# Reading a minibinder's interface with MraZ

The binder covers a patch of strands, loops and a little helix on MraZ, a transcriptional regulator from Eubacteriales. This surface mixes aromatic and polar side chains with charges of both signs.

Target sequence: MTGQYAHNIDAKGRLFIPAKLREELGQTFHVTIGLDHCLSIYSNESWDAFMAKLRDLPYSKAKALRVLSANAVDCEPDAQGRILIPAKLRQYADLQKEVVVIGSFDRAEIWSADRWAREETLAFESGALERAMEEMGL

Starting binder, 74 residues: SNDNFESPGDEIDFYYQAMLNGKMTRQEAIEEAIKVVKKYAKDFDEDDVEYLLEFFDEEAFTEEQKAELYRLVQ

Here is the predicted structure of the unmutated complex.
């Protein structure tokens, strides 16, 4: 999944998911907490693969990761392509109005527009992108 | 439009993205979105109108445009 898409979330937590991303995510998908105070969107296939890996972990490691499963919600877009993001997840990601949905390889991510602007700026200015590209032989 | 949209929401998003890309003005995109609501009025209720107002920023709608939207979904 690729691209970035600027939208507004409403006061009830309804957010439109672009058709290009819905085609890859499927008719239903999972939303949970992501790193750096964003949300992650998993297709059912990606989610099942992730959960299968967690099932085989020792309890001590699985215990630390259970918040990802505990905060996951099943989403089905309505007739207009919108999902409802629960208040707890909106608070975690600071989703008030201006939102950016990005494609992130095998998943999508939901960001407050302000946080995404800072993340993108940091990636360009810190040298982290250049170091990662050099590590990959690019 | 000749595009085969999966839903009225996808058609409205098409105009929203055209606005963000500078291909149409905000008022032009709002007018196209109102035409979509008119075309599919049976699929919209007042709650969906509230969402649409947030989607394009409510202050960008004229009072006449808001009144038309609520009338269309009654």
């Amino acid at each position: 999944m690729t691209g970035q898409y600027a939208h507004n979330i409403d006061a009830k937590g309804r957010l439109f998911i672009p058709a290009k991303l819905r085609e890859e995510l499927g008719q239903t998908f999972h939303v949970t907490i992501g790193l750096d105070h964003c949300l992650s969107i998993y297709s059912n296939e990606s989610w099942d693969a992730f959960m299968a890996k967690l099932r085989d972990l020792p309890y001590s490691k699985a215990k630390a990761l259970r918040v990802l499963s505990a905060n996951a919600v099943d989403c089905e877009p309505d007739a207009q392509g919108r999902i409802l993001i629960p208040a707890k997840l909106r608070q975690y990601a600071d989703l008030q109005k201006e939102v950016v949905v990005i494609g992130s390889f095998d998943r999508a991510e939901i960001w407050s527009a302000d946080r995404w602007a800072r993340e993108e700026t940091l990636a360009f200015e810190s040298g982290a992108l250049e170091r990662a590209m050099e590590e990959m032989g690019l | 439009s000749n595009d085969n949209f999966e839903s009225p929401g996808d058609e409205i998003d098409f105009y929203y993205q055209a606005m963000l890309n500078g291909k149409m003005t905000r008022q032009e995109a709002i007018e196209e979105a109102i035409k979509v609501v008119k075309k599919y009025a049976k699929d919209f209720d007042e709650d969906d109108v509230e969402y649409l107002l947030e989607f394009f920023d409510e202050e960008a709608f004229t009072e006449e445009q808001k009144a038309e939207l609520y009338r269309l979904v009654q």

Every structure here is computed, and every effect comes from a model's rating of the interface, with nothing measured. Mutations are always in the binder, and each trial is compared with the parent sequence, the best design up to that point.

## Trial 1: Y16L and Y51D

Y16, in helix 1, rests against target H7. Y51, in helix 3, packs on target D10, R14 and R82 and hydrogen-bonds to the backbone of target F16. Is replacing both bad news for binding?

Result: Yes, predicted binding suffers greatly, and no reliable complex emerges. Either lost ring could be responsible.

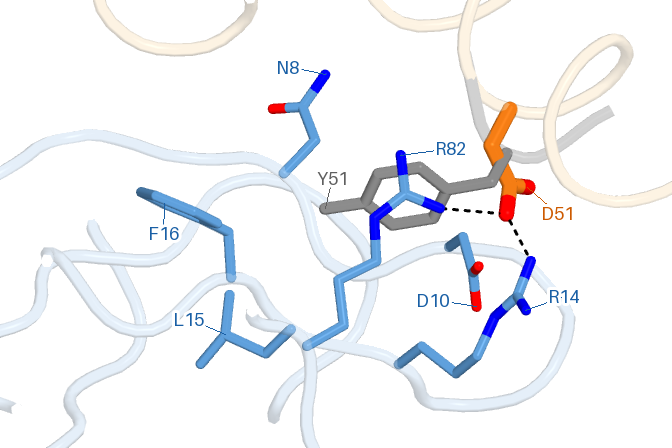
Y51D beside target N8, D10, R14, L15, F16 and R82, with the old side chain gray, the new one orange and target residues blue. In every panel, a dashed line is a polar contact in that particular model; the text follows the consensus of the predictions, so the two can differ.

## Trial 2: E54L

E54, in helix 3, lies against target D10 and makes a backbone hydrogen bond to target N8. Is the leucine variant going to bind worse?

Result: No, it is predicted to bind better, and E54L joins the parent sequence. Leucine keeps the backbone bond and packs on target N8, D10 and K97, although binder D57 loses its links to N8 and K97. Replacing an acid beside another acid with nonpolar bulk probably helps.

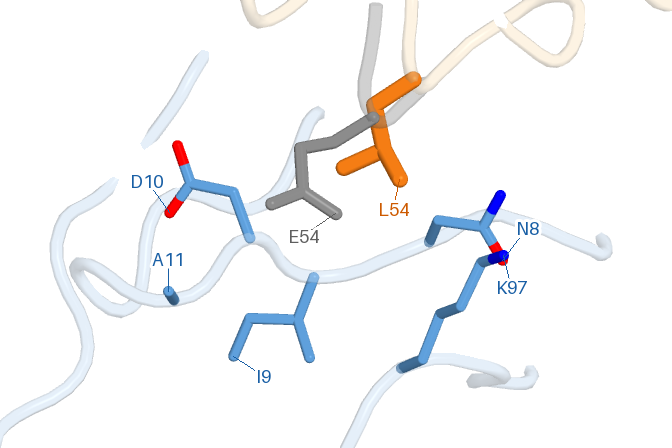
E54L with target N8, I9, D10, A11 and K97.

## Trial 3: Y51D

Y51 now hydrogen-bonds to the backbone at target N8 and F16, while lying against target D10, R14 and R82. Would aspartate here be a step backward?

Result: Yes, a large one in the prediction, which finds no convincing pose. Despite the nearby arginines, a short acid apparently cannot replace the ring's reach and packing.

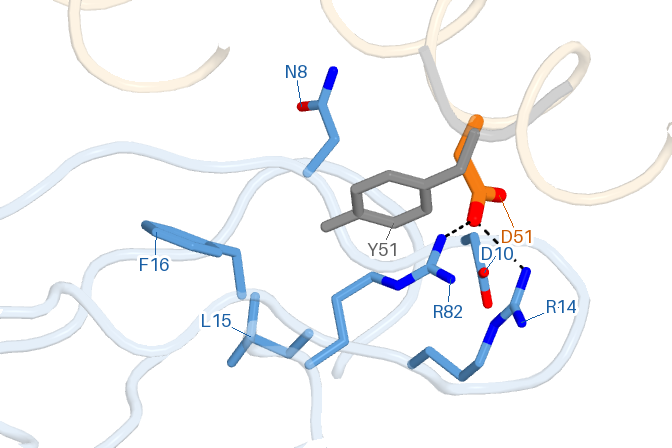
Y51D with target N8, D10, R14, L15, F16 and R82.

## Trial 4: L54D

L54 sits against target N8, D10 and K97. What is the expected outcome of putting aspartate there?

Result: Probably diminished binding. D54 packs only on target D10, bringing like charges together, which plausibly adds to the cost of lost packing.

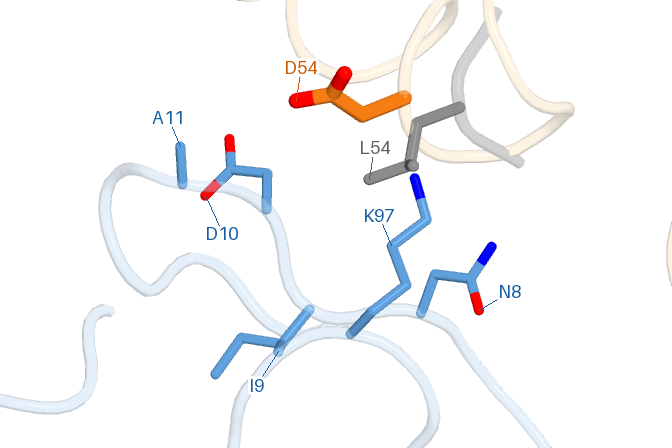
L54D with target N8, I9, D10, A11 and K97.

## Trial 5: S7Q, D13F and L54H

S7, in a loop, grazes target R22, A79 and Q80. D13, in helix 1, hydrogen-bonds to target H7 and touches target F16, while L54 packs on target N8, D10 and K97. Would you expect these mutations to destabilise the complex?

Result: No, its stability likely stays about the same, and the parent sequence is kept. Q7 remains peripheral, F13 spreads over target Y5, H7, F16 and P18, and H54 packs only on target D10. A gain at 13 may offset a loss at 54.

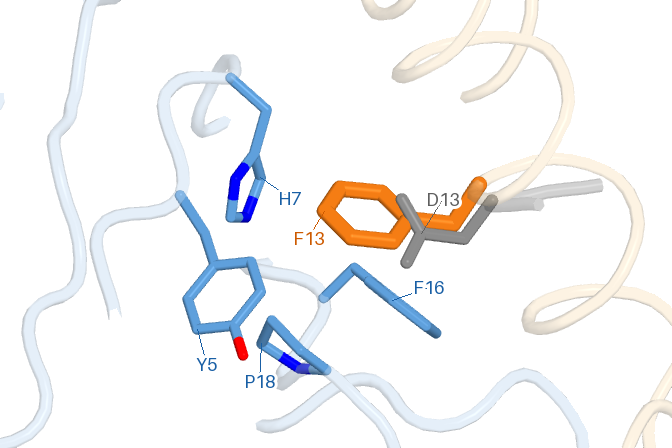
D13F with target Y5, H7, F16 and P18.

## Trial 6: L54M

Methionine, nonpolar but flexible, replaces the branched leucine touching target N8, D10 and K97. Is binding gained or reduced?

Result: Reduced, the model predicts. M54 still packs on target N8 and D10 but loses K97 and the backbone bond to N8. Shape seems to matter as well as hydrophobicity.

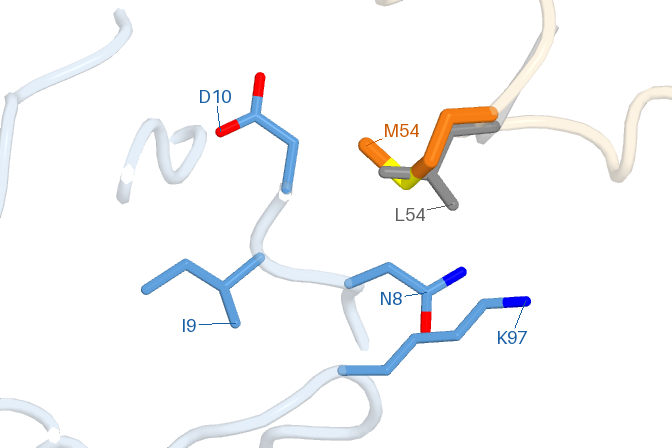
L54M with target N8, I9, D10 and K97.

## Trial 7: D10E, D13Y and F55G

Binder D10, in helix 1, touches target A19 and forms a salt bridge with target R22. D13 meets target H7 and F16, as does F55 from helix 3. Does this trio spell trouble for binding?

Result: No, predicted binding rises, and all three are carried forward. E10 keeps the salt bridge, reaches target F16 and hydrogen-bonds to the backbone of target A19. Y13 covers target H7, F16 and P18 and bonds to the backbone of target A6, while G55 hardly meets the target. The new helix 1 contacts may outweigh the lost ring, but no mutation can be credited alone.

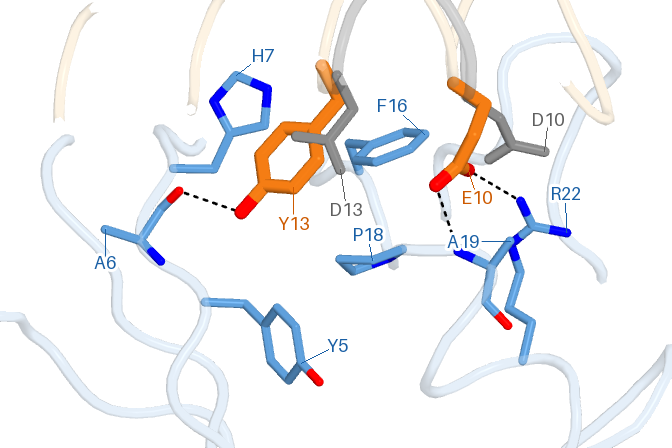
D13Y and D10E with target Y5, A6, H7, F16, P18, A19 and R22.

## Trial 8: D47K

D47, in helix 3, forms salt bridges with target K12 and R14. Will a lysine variant bind worse?

Result: Yes, far worse by prediction, with no dependable binding pose. A positive charge facing these basic residues likely turns attraction into repulsion.

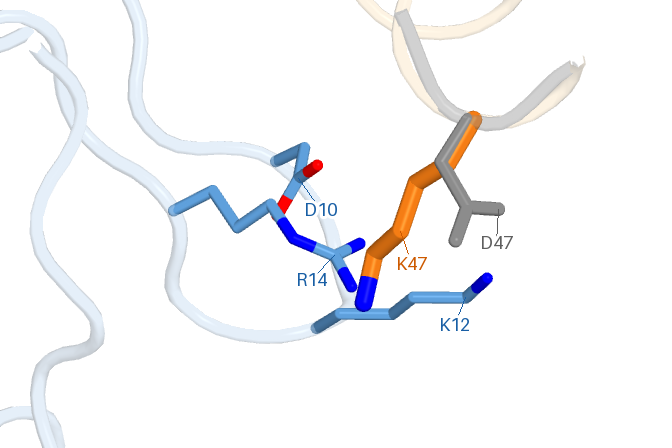
D47K laid onto the parent's pose, with target D10, K12 and R14.

## Trial 9: A18L

A18, in helix 1, has no consistent contact with the target. Would leucine set this binder back?

Result: No, it is a predicted step forward, and A18L is kept. L18 makes no consistent target contact either, so the contacts do not explain the gain.

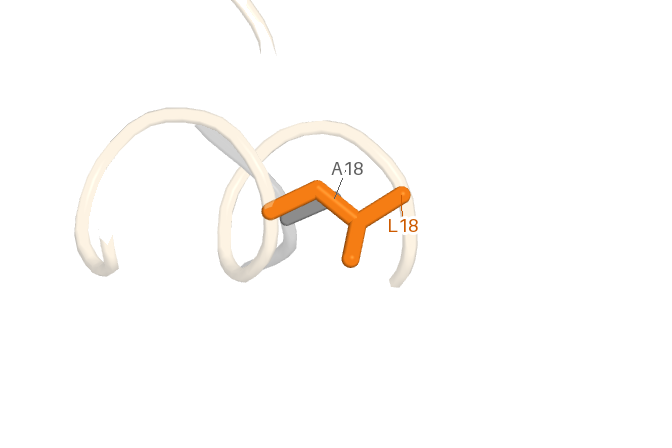
A18L, with no target residue close enough to draw.

## Trial 10: F44L and E46A

F44, in a loop, leans on target Q80, while E46 in helix 3 makes no lasting target contact. What should we expect from this pair?

Result: Probably improved binding, and both enter the parent sequence. L44 still touches target Q80, and A46 stays off the interface. Binder D48 is no longer near the like charge of target D78, but binder D43 loses a backbone bond to Q80, leaving the cause unclear.

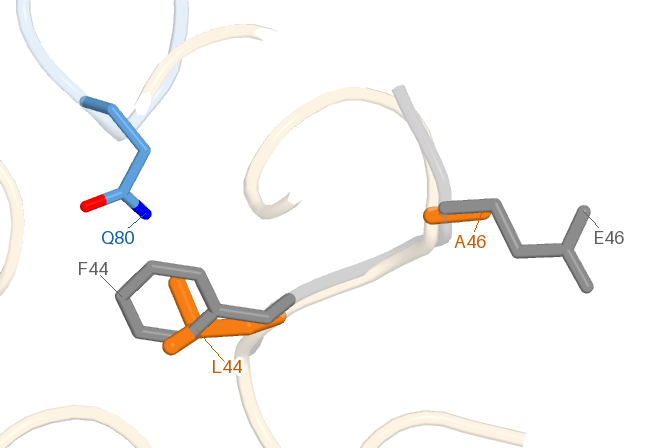
F44L and E46A with target Q80.

## Trial 11: E6Q, Q17E and Y51F

Loop residue E6 pairs with target R22, and Q17 in helix 1 brushes target Y5. Y51 packs on target H7, D10, R14, F16 and R82 and bonds to the backbone at target N8 and F16. Would these mutations destabilise the complex?

Result: Yes, it is likely destabilised. F51 keeps the packing but, lacking a hydroxyl, loses the hydrogen bonds. Q6 trades its salt bridge for contacts with target A19 and E23, and E17 remains marginal. Binder E50 also loses its salt bridges to target K12 and R14. Any of these polar losses could contribute.

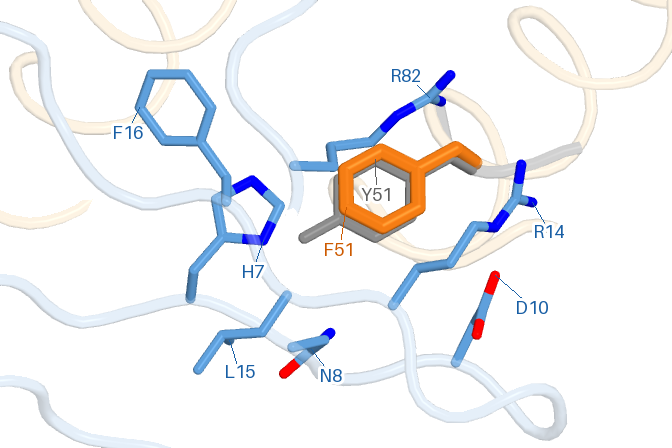
Y51F with target H7, N8, D10, R14, L15, F16 and R82.

## Trial 12: Y16G

Y16 packs on target H7. With glycine in its place, does binding grow or shrink?

Result: It shrinks sharply in the model. G16 has no stable target contact, and binder Y13 loses its bond to target A6. The ring may support its neighbour, and glycine may also loosen the helix.

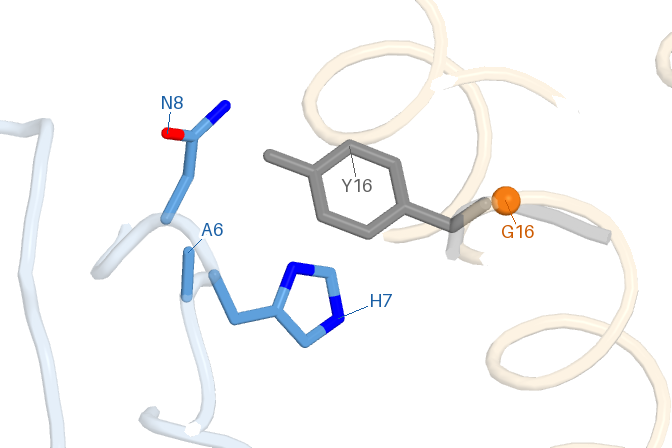
Y16G with target A6, H7 and N8.

## Trial 13: E10Y

E10 touches target F16 and A19, bonds to the A19 backbone and pairs with target R22. Is tyrosine bad news here?

Result: Yes, predicted binding suffers badly, and the model cannot place the binder with confidence. Tyrosine forfeits the salt bridge and may be too bulky.

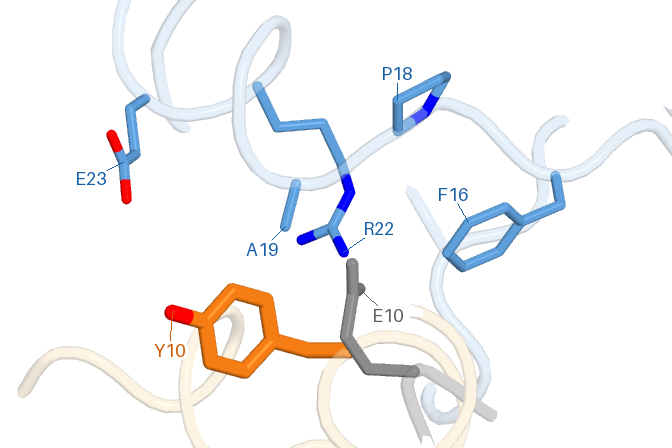
E10Y with target F16, P18, A19, R22 and E23.

## Trial 14: D48W

D48, in helix 3, forms a salt bridge with target R82. Is the tryptophan variant going to bind less well?

Result: Yes, it is expected to bind far worse. W48 packs on target Q80 and R82, but the salt bridge is gone. Binder E50 also loses target K12, and Y51 loses target R14, suggesting that the bulk disturbs its neighbours.

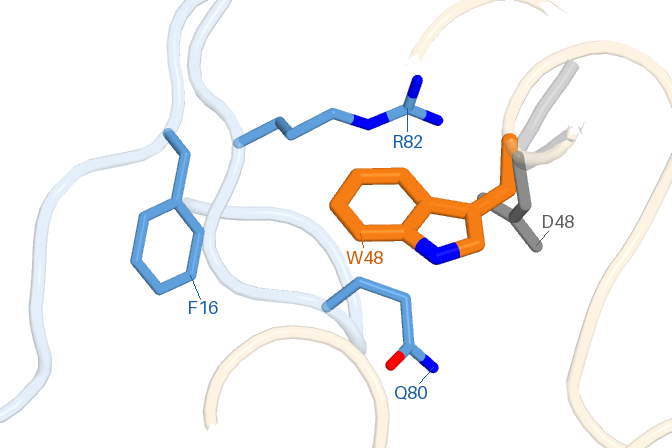
D48W with target F16, Q80 and R82.

## Trial 15: E10D, Y13D and D48T

E10 engages target F16, A19 and R22, Y13 engages target A6, H7, F16 and P18, and D48 pairs with target R82. Would changing all three be a step backward?

Result: Yes, computed binding worsens greatly, leaving no trustworthy pose. Both new aspartates worked in the starting design, but that still had F55 and D48. Reduced helix 1 packing and the missing charge at 48 may compound each other.

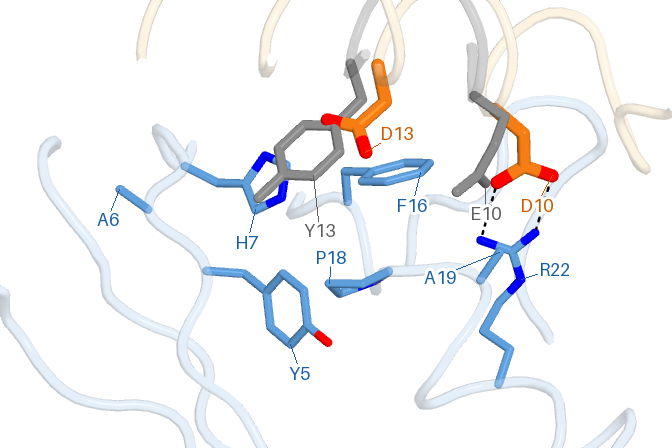
E10D and Y13D with target Y5, A6, H7, F16, P18, A19 and R22.

## Trial 16: Y13L

Y13 covers target H7, F16 and P18 and bonds to the backbone of target A6. What is the likely outcome with leucine?

Result: Probably much diminished binding, with no well-defined complex. Leucine offers neither the ring of phenylalanine and tyrosine nor the polar group of aspartate, which may explain the loss.

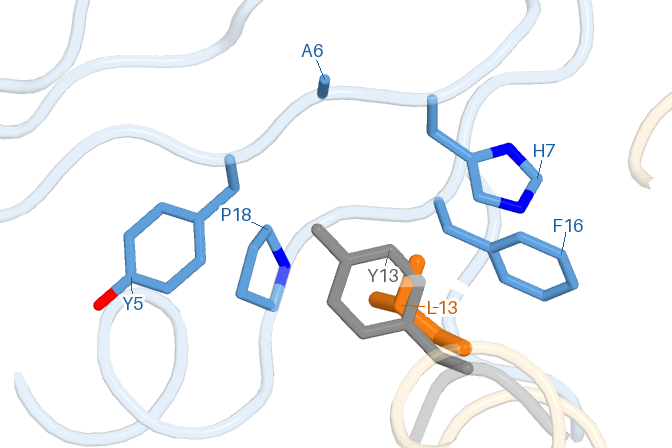
Y13L with target Y5, A6, H7, F16 and P18.

## Trial 17: E10W and Y16Q

E10 lies against target F16 and A19 and pairs with target R22, while Y16 rests on target H7. Would you expect this pair of mutations to unsettle the complex?

Result: Yes, it is likely destabilised severely, and no credible pose is found. Losing the acid and the ring echoes trials 13 and 12, though their shares cannot be separated here.

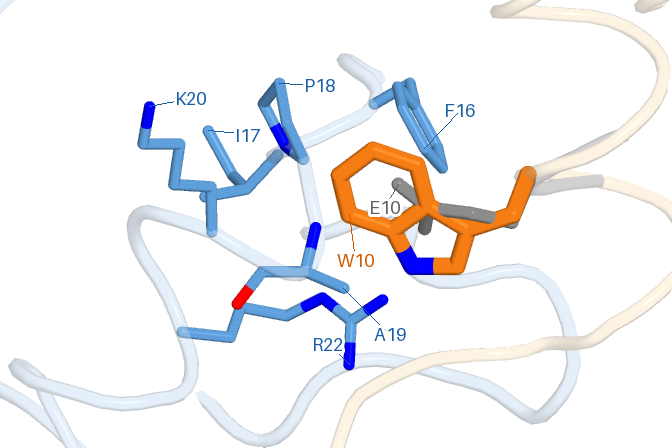
E10W laid onto the parent's pose, with target F16, I17, P18, A19, K20 and R22.

## The resulting design

The best design comes from trial 10 and carries D10E, D13Y, A18L, F44L, E46A, E54L and F55G. Its interface is confidently modelled, and its predicted binding is far better than at the start.

Final binder: SNDNFESPGEEIYFYYQLMLNGKMTRQEAIEEAIKVVKKYAKDLDADDVEYLLLGFDEEAFTEEQKAELYRLVQ

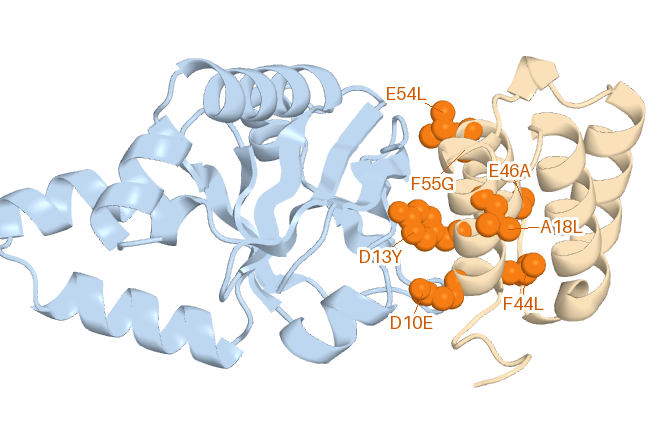
The final complex, with the target pale blue, the binder pale orange and side chains that differ from the start as orange spheres.

## What MraZ wants from a binder

On helix 1, the predictions favor an acid at 10 facing target R22, with glutamate in the best design. They also favor tyrosine at 13 across target H7, F16 and P18, and tyrosine at 16 against target H7.

On helix 3, they favor acids at 47 and 48 opposite target K12, R14 and R82. Tyrosine at 51 supplies both packing and hydrogen bonds to the target backbone, and leucine suits 54 beside target N8, D10 and K97. Binder E6 and E50 add salt bridges, though neither is tested alone.

The predictions argue against large rings at 10 or 48, a positive charge at 47, stripping the rings from 13, 16 or 51, and an acid or methionine at 54.